Biochemist: The target is a GatB/YqeY domain-containing protein from Actinomycetes: MPVRQALRDDLKKALKERDKTATATIRSALAAIANAEAVPVPDDSQALPLGTVGLSSDVERRALDPEDVREILRAEAAERRTALAEYQRAGQQAMAERMRAELQVLARYVEPEEGRPS

The starting antibody Fv, numbered sequentially along each chain: VH: EVQLVESGPALVKPTQTLTLTCSFSGFSSPKYLLGMSWIRQPPGKALEWLALILSTRRKEYITYSSSLKTRLTISKDTSKSQVVLTMTNMDPVDTATYYCARVGELIALASWYLDLWGRGTLVTVSS VL: QPVLTQPPSASGTPGQRVTISCSGSSSNIGSYAVSWYQQVPGTAPKLLIYGNNKRASGVPDRFSGSKSATSASLAISGLQSEDEADYYCAAEDSASGEPFVFGGGTKLTVL

A model of the two together, with the target as the first chain:
């Protein structure tokens, strides 16, 4: 099952269980993936009608391979690591714990067992 | 095979700027995130971390040793598969072996580690 | 004084178990995972342990790591002559903002 489908299935579970941290994290991950797919195909010659708003949001403009998706999610994790460091420095323990929990959610999708250091 | 090779001058005069290059090869996915760090070791002394650069699809995250940050600049040249460190105002106490190392991450634990090290290059600052 | 404190030396005889300590604070080991590095004299360091207790690829299972509160420990069981090396712990430190702070190193001698 592709990572995107796993994220969608897990979002439904997180909503049912009222897990606010998992819900917010998974929504952010799905949004980041969708944003990367929305990059227009260059050239050319009038590939699609101008101003077709609703249709363009649902059309896949660019296929992402599994490594592309993992790197998008690693960028999401990097933002949270930066925020965690700032919260730790400021003594904001509740926010630091939230960043740790969000990182644990993201890790499910980007840290496969075979990805150990050499 | 993944390899890291440090290069730069073996001898530097006081006050000069040191430029070190870490060339990396054999990475299976070079278009994406590359975390690289510089560490030095004066002869007979402990390891000292200098700088880290972590590139994502959207942003570079750069951190320097708090005591040396006014003298350090780290950058990445993707077109050459290189990471470059500059260190200004060299002094004899900066004599050390300089290493580059790949930064690995364990996201679940918000943890960094250095999983592949170059062989190091000795830089001597004349007295 | 280093942020992470290690004994400057340790020793043991072949077959023994040796433990090397790494003492820190709530801003580093208390909050972040520890990694351990082995440096055979004249060579570059190599990763032994990451994530407190996970062995790097190719590291024998006689090497183990643990952490309790603000201290970490590297244990080497079945000590062998090739284990003679310098050992360094490292962790992130939120007080300085540095992603790697190293201990002072422990020189292990195999008698």
């Amino acid at each position: 099952m592709p990572v995107r489908q796993a994220l969608r299935d897990d979002l439904k579970k997180a909503l049912k269980e009222r897990d606010k941290t998992a819900t917010a994290t998974i929504r952010s991950a799905l949004a980041a993936i969708a944003n990367a797919e929305a990059v227009p195909v260059p050239d050319d010659s009038q590939a699609l009608p101008l101003g077709t708003v609703g249709l363009s949001s649902d059309v896949e403009r660019r296929a992402l391979d599994p490594e592309d998706v993992r790197e998008i999610l690693r960028a999401e994790a990097a933002e949270r690591r930066t925020a965690l460091a700032e919260y730790q420095r400021a003594g904001q323990q509740a926010m630091a714990e939230r960043m740790r929990a969000e990182l644990q959610v993201l890790a499910r999708y980007v840290e496969p067992e075979e990805g150990r250091p050499s | 095979e993944v390899q890291l090779v440090e290069s730069g001058p073996a001898l530097v005069k006081p006050t000069q700027t040191l430029t070190l290059t870490c060339s990396f090869s054999g990475f299976s996915s070079p278009k994406y995130l590359l975390g690289m760090s510089w560490i030095r070791q004066p002869p007979g002394k402990a390891l000292e971390w200098l700088a880290l650069i972590l590139s994502t699809r959207r942003k570079e995250y750069i951190t320097y040793s708090s005591s040396l940050k006014t003298r350090l600049t780290i950058s990445k040249d993707t077109s050459k598969s290189q990471v470059v460190l500059t260190m200004t105002n060299m002094d004899p106490v900066d004599t050390a072996t300089y290493y580059c190392a790949r930064v690995g991450e364990l996201i679940a634990l918000a943890s960094w580690y250095l999983d592949l090290w170059g062989r190091g290059t000795l830089v001597t600052v004349s007295s | 004084q280093p942020v992470l404190t290690q004994p400057p030396s340790a020793s043991g005889t072949p077959g023994q178990r040796v433990t090397i300590s790494c003492s820190g604070s709530s801003s580093n080991i208390g909050s972040y995972a520890v990694s351990w590095y082995q440096q055979v004299p004249g060579t570059a360091p190599k990763l032994l342990i990451y994530g407190n207790n996970k062995r790097a690829s190719g590291v024998p299972d006689r090497f183990s790591g643990s952490k309790s509160a603000t201290s970490a420990s590297l244990a080497i069981s079945g000590l062998q002559s090739e284990d003679e090396a310098d050992y360094y712990c490292a962790a992130e430190d939120s007080a300085s903002g540095e992603p790697f702070v190293f201990g002072g190193g422990t020189k292990l001698t195999v008698l």

Structural biologist: All structures and binding outcomes here are computed, not measured.

Biochemist: What does VH Y61R do? This CDR-H2 tyrosine rests on the target's helical A78 and T82.

Structural biologist: Predicted binding is essentially unchanged. Arginine hydrogen-bonds to T82 but leaves A78, perhaps an even trade. The starting design remains the baseline.

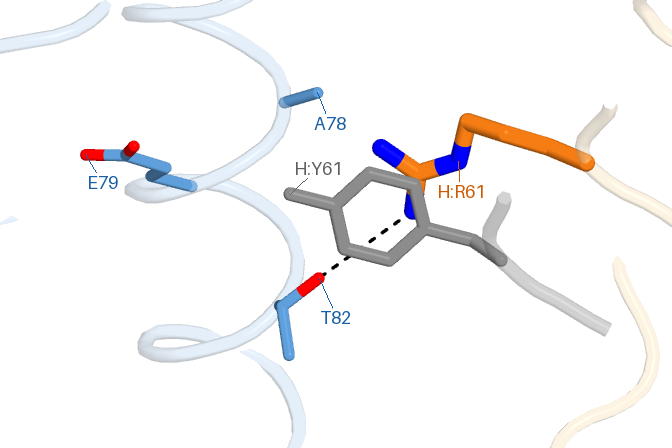
VH Y61R near target A78, E79 and T82, with the old side chain gray, the new one orange and target residues blue. In every panel, a dashed line is a polar contact in that particular model; only those that persist from model to model count as bonds in the text.

Biochemist: And VH Y61M, replacing that same ring?

Structural biologist: Again, no predicted change. Methionine keeps only the A78 contact, so the ring seems dispensable.

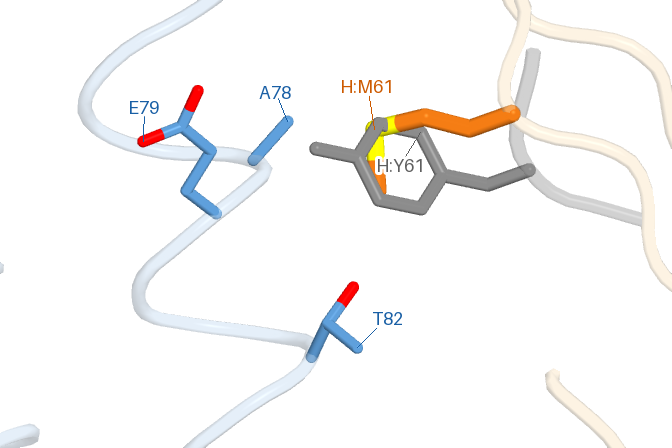
VH Y61M beside target A78, E79 and T82.

Biochemist: In CDR-H3, VH I107 nestles among target A77, L103, A107, V110 and E111, with a backbone hydrogen bond to E111. What about I107V?

Structural biologist: It is predicted to weaken binding sharply. Valine loses L103 and E111, hydrogen bond included. This largely hydrophobic pocket between helices probably needs isoleucine's reach.

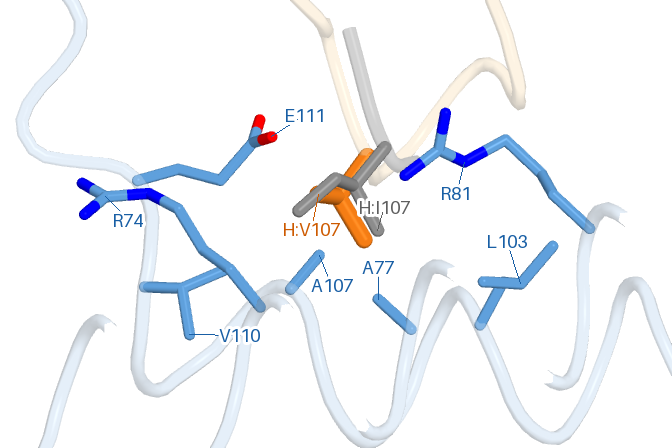
VH I107V among target A77, L103, A107, V110 and E111.

Biochemist: VL S31, in CDR-L1, hydrogen-bonds to target Q88 and, through backbone, to R100. How does S31W fare?

Structural biologist: Predicted binding holds steady. Tryptophan covers Q88, Q93, A96, E97 and R100 but forfeits the Q88 hydrogen bond. Covering such a polar surface may earn little.

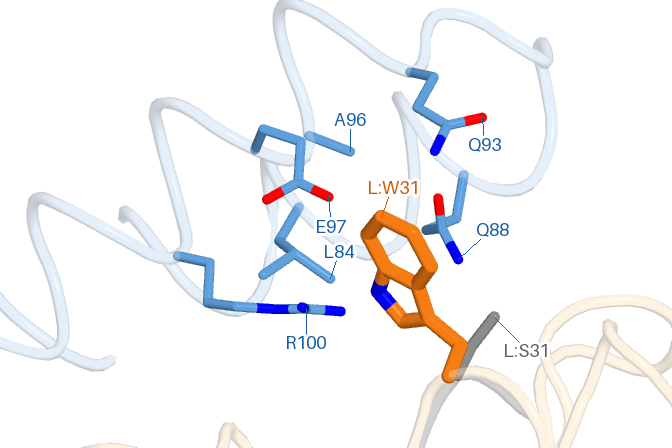
VL S31W with target Q88, Q93, A96, E97 and R100.

Biochemist: Suppose VH Y61E, at the A78 and T82 contact, comes with VH Y113N, whose CDR-H3 tyrosine has no steady target contact?

Structural biologist: That variant is a much poorer predicted binder. E61 only grazes T82, and N113 stays off the target. Target E79 might repel the glutamate, or Y113 might support its loop; the pair can't separate these possibilities.

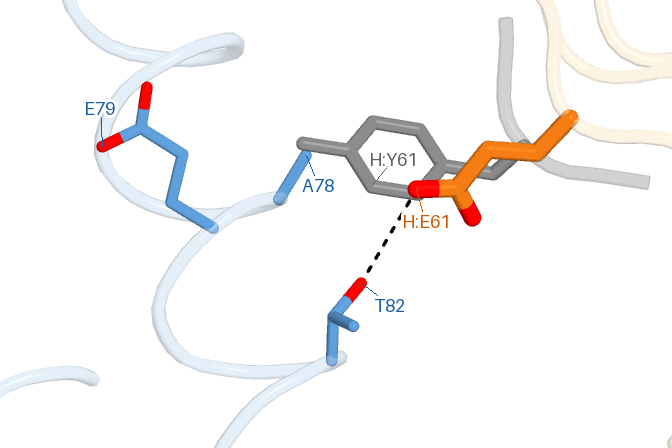
VH Y61E near target A78, E79 and T82.

Biochemist: What about VH Y32N? This CDR-H1 tyrosine lies against target E67 and E71 and hydrogen-bonds to D68.

Structural biologist: The prediction hardly moves, although asparagine merely brushes E67 and E71. Those contacts apparently contribute little in this baseline.

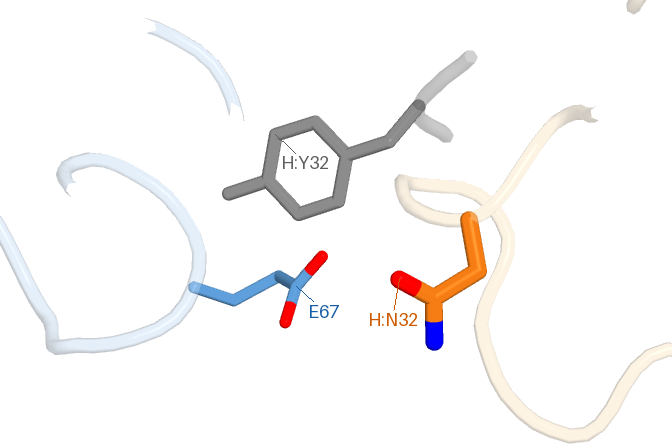
VH Y32N near target E67, with the old binder overlaid on the new pose.

Biochemist: Back in the pocket by target L103 and V110, what does VH I107K do?

Structural biologist: It is predicted to impair binding. The pose shifts, and lysine leaves the pocket for target P112, plausibly because burying a charge is costly.

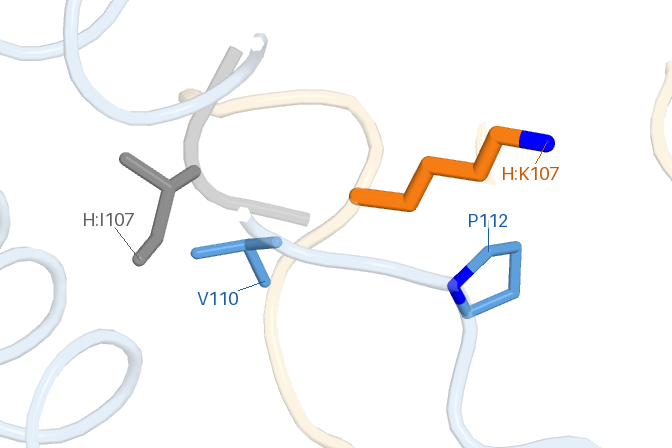
VH I107K near target V110 and P112, with the old binder overlaid on the new pose.

Biochemist: VH K31 in CDR-H1 forms a salt bridge with target D68, as VH E105 in CDR-H3 does with R74 and R81. What happens with K31R plus E105D?

Structural biologist: Together they are predicted to diminish binding severely. No reliable pose emerges, so contacts can't explain it or single out either mutation. Preserving charge is no guarantee.

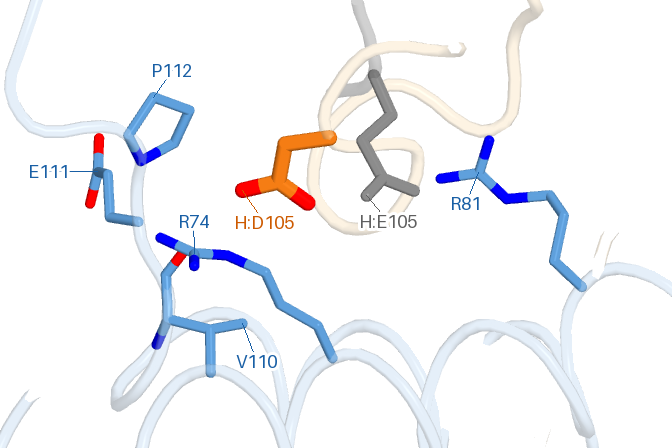
VH E105D with target R74, R81 and E111.

Biochemist: In CDR-L3, VL E92 just skims target A85, and VL G97 skims R89. What about E92D with G97L?

Structural biologist: The pair is predicted to strengthen binding and becomes the baseline. D92 forms a salt bridge with target R81, while L97 lies against A85 and R89. Either charge pairing or added nonpolar contact could be responsible, or both.

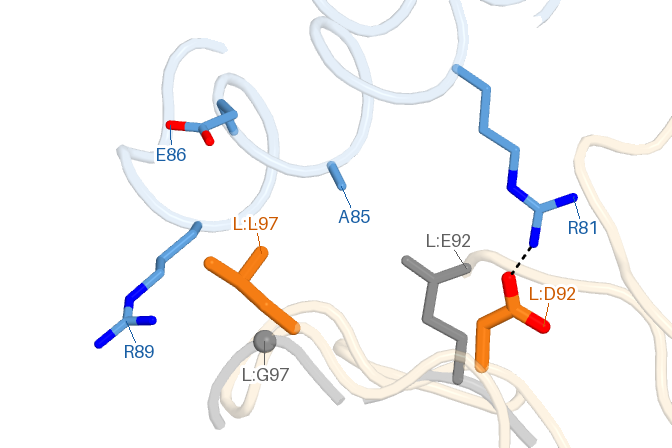
VL E92D and G97L with target R81, A85, E86 and R89.

Biochemist: VL Y32, in CDR-L1, only lightly touches target L84, A85, Q88 and R100. How does Y32W compare?

Structural biologist: It is a better predicted binder and carries forward. Tryptophan settles onto R81, L84 and A85, where its broader ring probably covers nonpolar helix surface that tyrosine scarcely reaches.

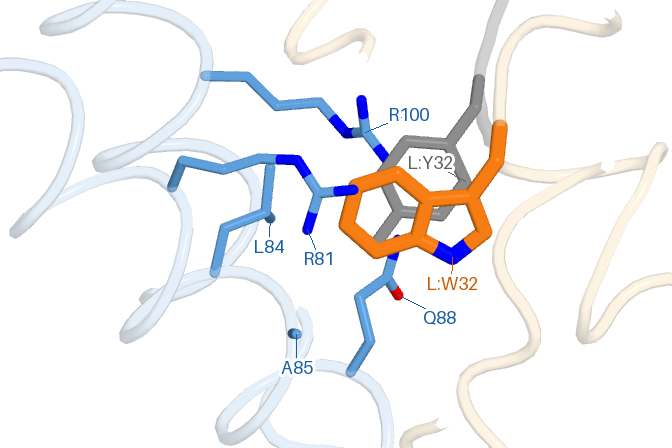
VL Y32W with target R81, L84, A85 and Q88.

Biochemist: And VH E105Q? In this baseline, the glutamate makes only glancing contact with target A78, E111 and R116.

Structural biologist: It is predicted to boost binding, so it joins the baseline. Glutamine hydrogen-bonds to the target's R74 backbone and rests on A78, while VH Y32 and L33 gain contacts. With the earlier salt bridges already gone, a neutral amide that can donate hydrogen bonds likely fits better.

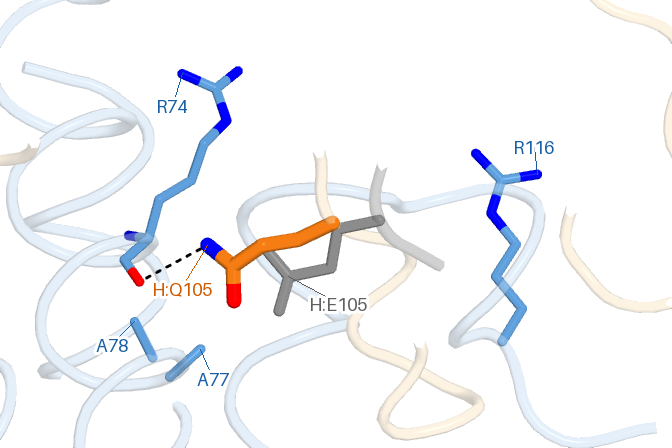
VH E105Q with target R74, A77, A78 and R116.

Biochemist: VH Y32 now contacts target A36, D68, E71 and I72, and VH Y61 contacts T82. What do Y32V and Y61D do together?

Structural biologist: They are predicted to weaken binding. V32 retains only E71, D61 hardly reaches T82, and VH T56 loses its hydrogen bond to target E79. Lost packing or extra negative charge could explain it, but neither mutation is isolated.

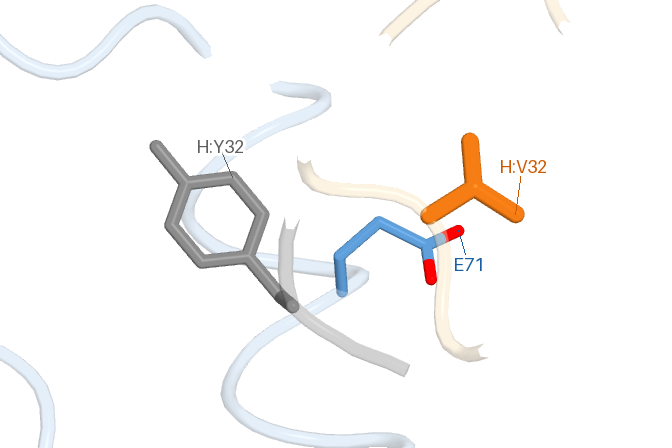
VH Y32V near target E71, with the old binder overlaid on the new pose.

Biochemist: VH W112 in CDR-H3 lies on target R81 and T82, and VL W32 on R81, L84, A85 and Q88. What about VH W112Y with VL W32F?

Structural biologist: This is a poorer predicted binder. Y112 loses T82, F32 loses Q88, and CDR-H1 loses backbone hydrogen bonds to target E71. Smaller rings may seat the antibody less snugly, though either mutation could dominate.

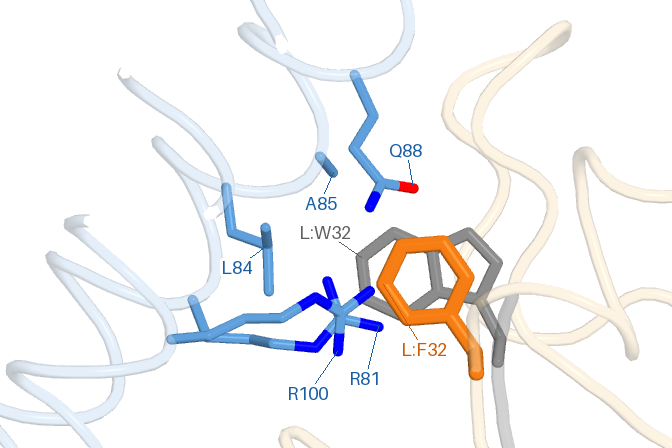
VL W32F with target R81, L84, A85 and Q88.

Biochemist: VL S94, in CDR-L3, is just within reach of target Q88 and R89. What does S94T change?

Structural biologist: Predicted binding stays level, so the baseline stands. Threonine touches both residues and hydrogen-bonds to Q88, but the extra contacts bring no evident benefit.

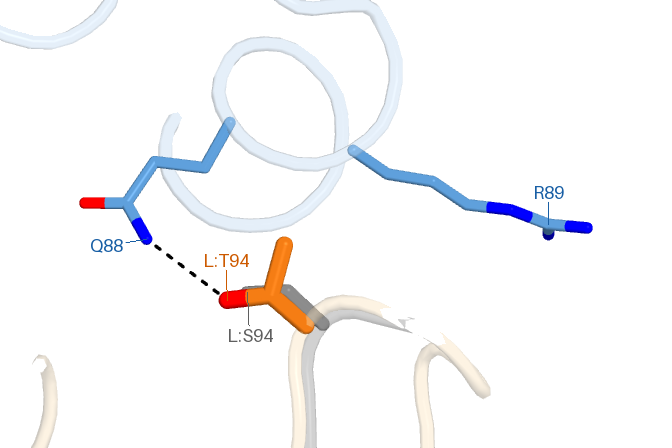
VL S94T beside target Q88 and R89.

Biochemist: And VL W32N, where the ring spans target R81, L84, A85 and Q88?

Structural biologist: That is predicted to impair binding. Asparagine hydrogen-bonds to R81 but gives up the packing, suggesting that broad coverage matters more here than a polar contact.

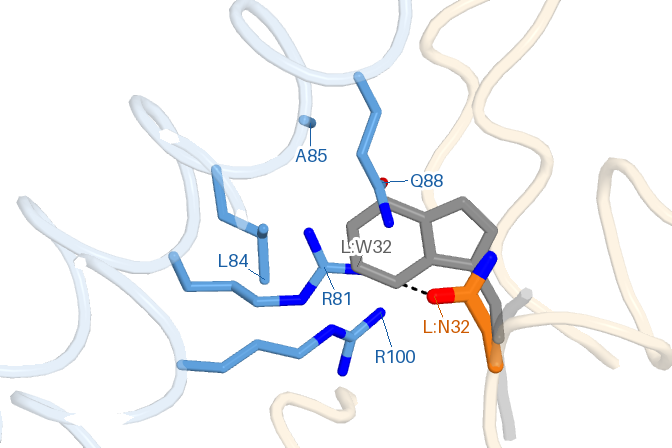
VL W32N with target R81, L84, A85 and Q88.

Biochemist: How about VH W112F, at the contact with target R81 and T82?

Structural biologist: Predicted binding is about the same. Phenylalanine loses T82 but stays on R81, so a smaller ring seems sufficient. That hints at VL W32F in the earlier pair, although tyrosine at VH 112 could behave differently.

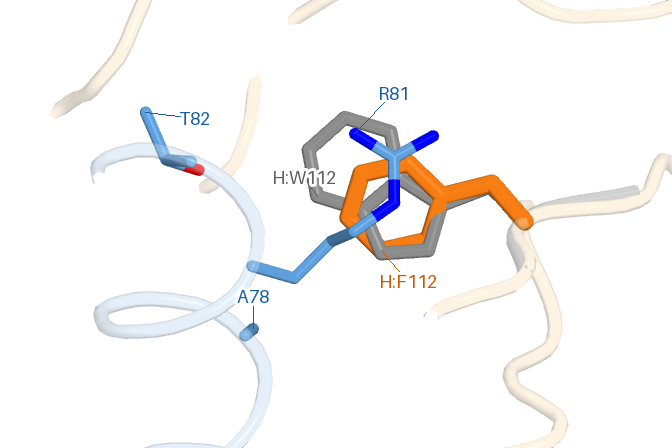
VH W112F with target A78, R81 and T82.

Biochemist: VH P30, in CDR-H1, grazes target E71. What does P30K do?

Structural biologist: It leaves predicted binding much as it is. Lysine also only grazes E71 and forms no salt bridge, despite the opposite charge.

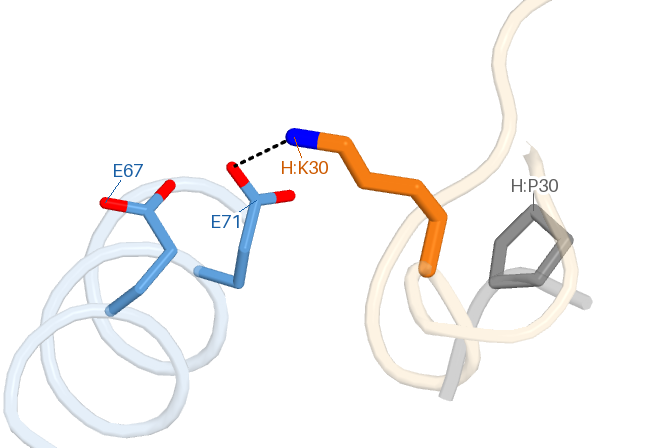
VH P30K near target E67 and E71.

Biochemist: Which design comes out best overall?

Structural biologist: The baseline carrying VL E92D, G97L and Y32W with VH E105Q, a far better predicted binder than the start: VH: EVQLVESGPALVKPTQTLTLTCSFSGFSSPKYLLGMSWIRQPPGKALEWLALILSTRRKEYITYSSSLKTRLTISKDTSKSQVVLTMTNMDPVDTATYYCARVGQLIALASWYLDLWGRGTLVTVSS VL: QPVLTQPPSASGTPGQRVTISCSGSSSNIGSWAVSWYQQVPGTAPKLLIYGNNKRASGVPDRFSGSKSATSASLAISGLQSEDEADYYCAADDSASLEPFVFGGGTKLTVL

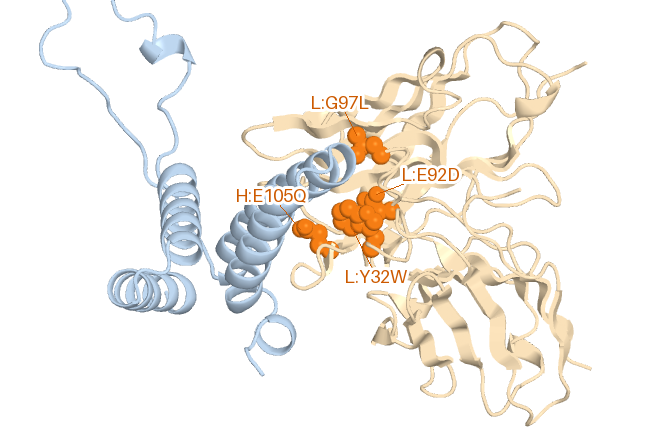
The final complex, with the target pale blue, the binder pale orange and side chains that differ from the start as orange spheres.

Biochemist: So what does this target want from a binder?

Structural biologist: The predictions favor isoleucine at VH 107, filling the pocket around target A77, L103 and V110, and tryptophan at VL 32, covering R81, L84 and A85. They favor VL D92 and L97 as a pair, an acid for R81 and a hydrophobic side chain over A85. In that setting, neutral glutamine at VH 105 suits the R74 backbone.

The modelled interface also keeps VH K31 and R58 paired with the target's acidic D68, E76 and E79, VH Y32 against I72, and a ring at VH 112 on R81. VH 30, VL 31 and VL 94 tolerate the mutations tried without gain.

The predictions argue against shortening or charging VH 107, shrinking VL 32 to a small polar residue, and combining VH K31R with E105D. Acids at VH 61 also look risky, though they appear only alongside other mutations.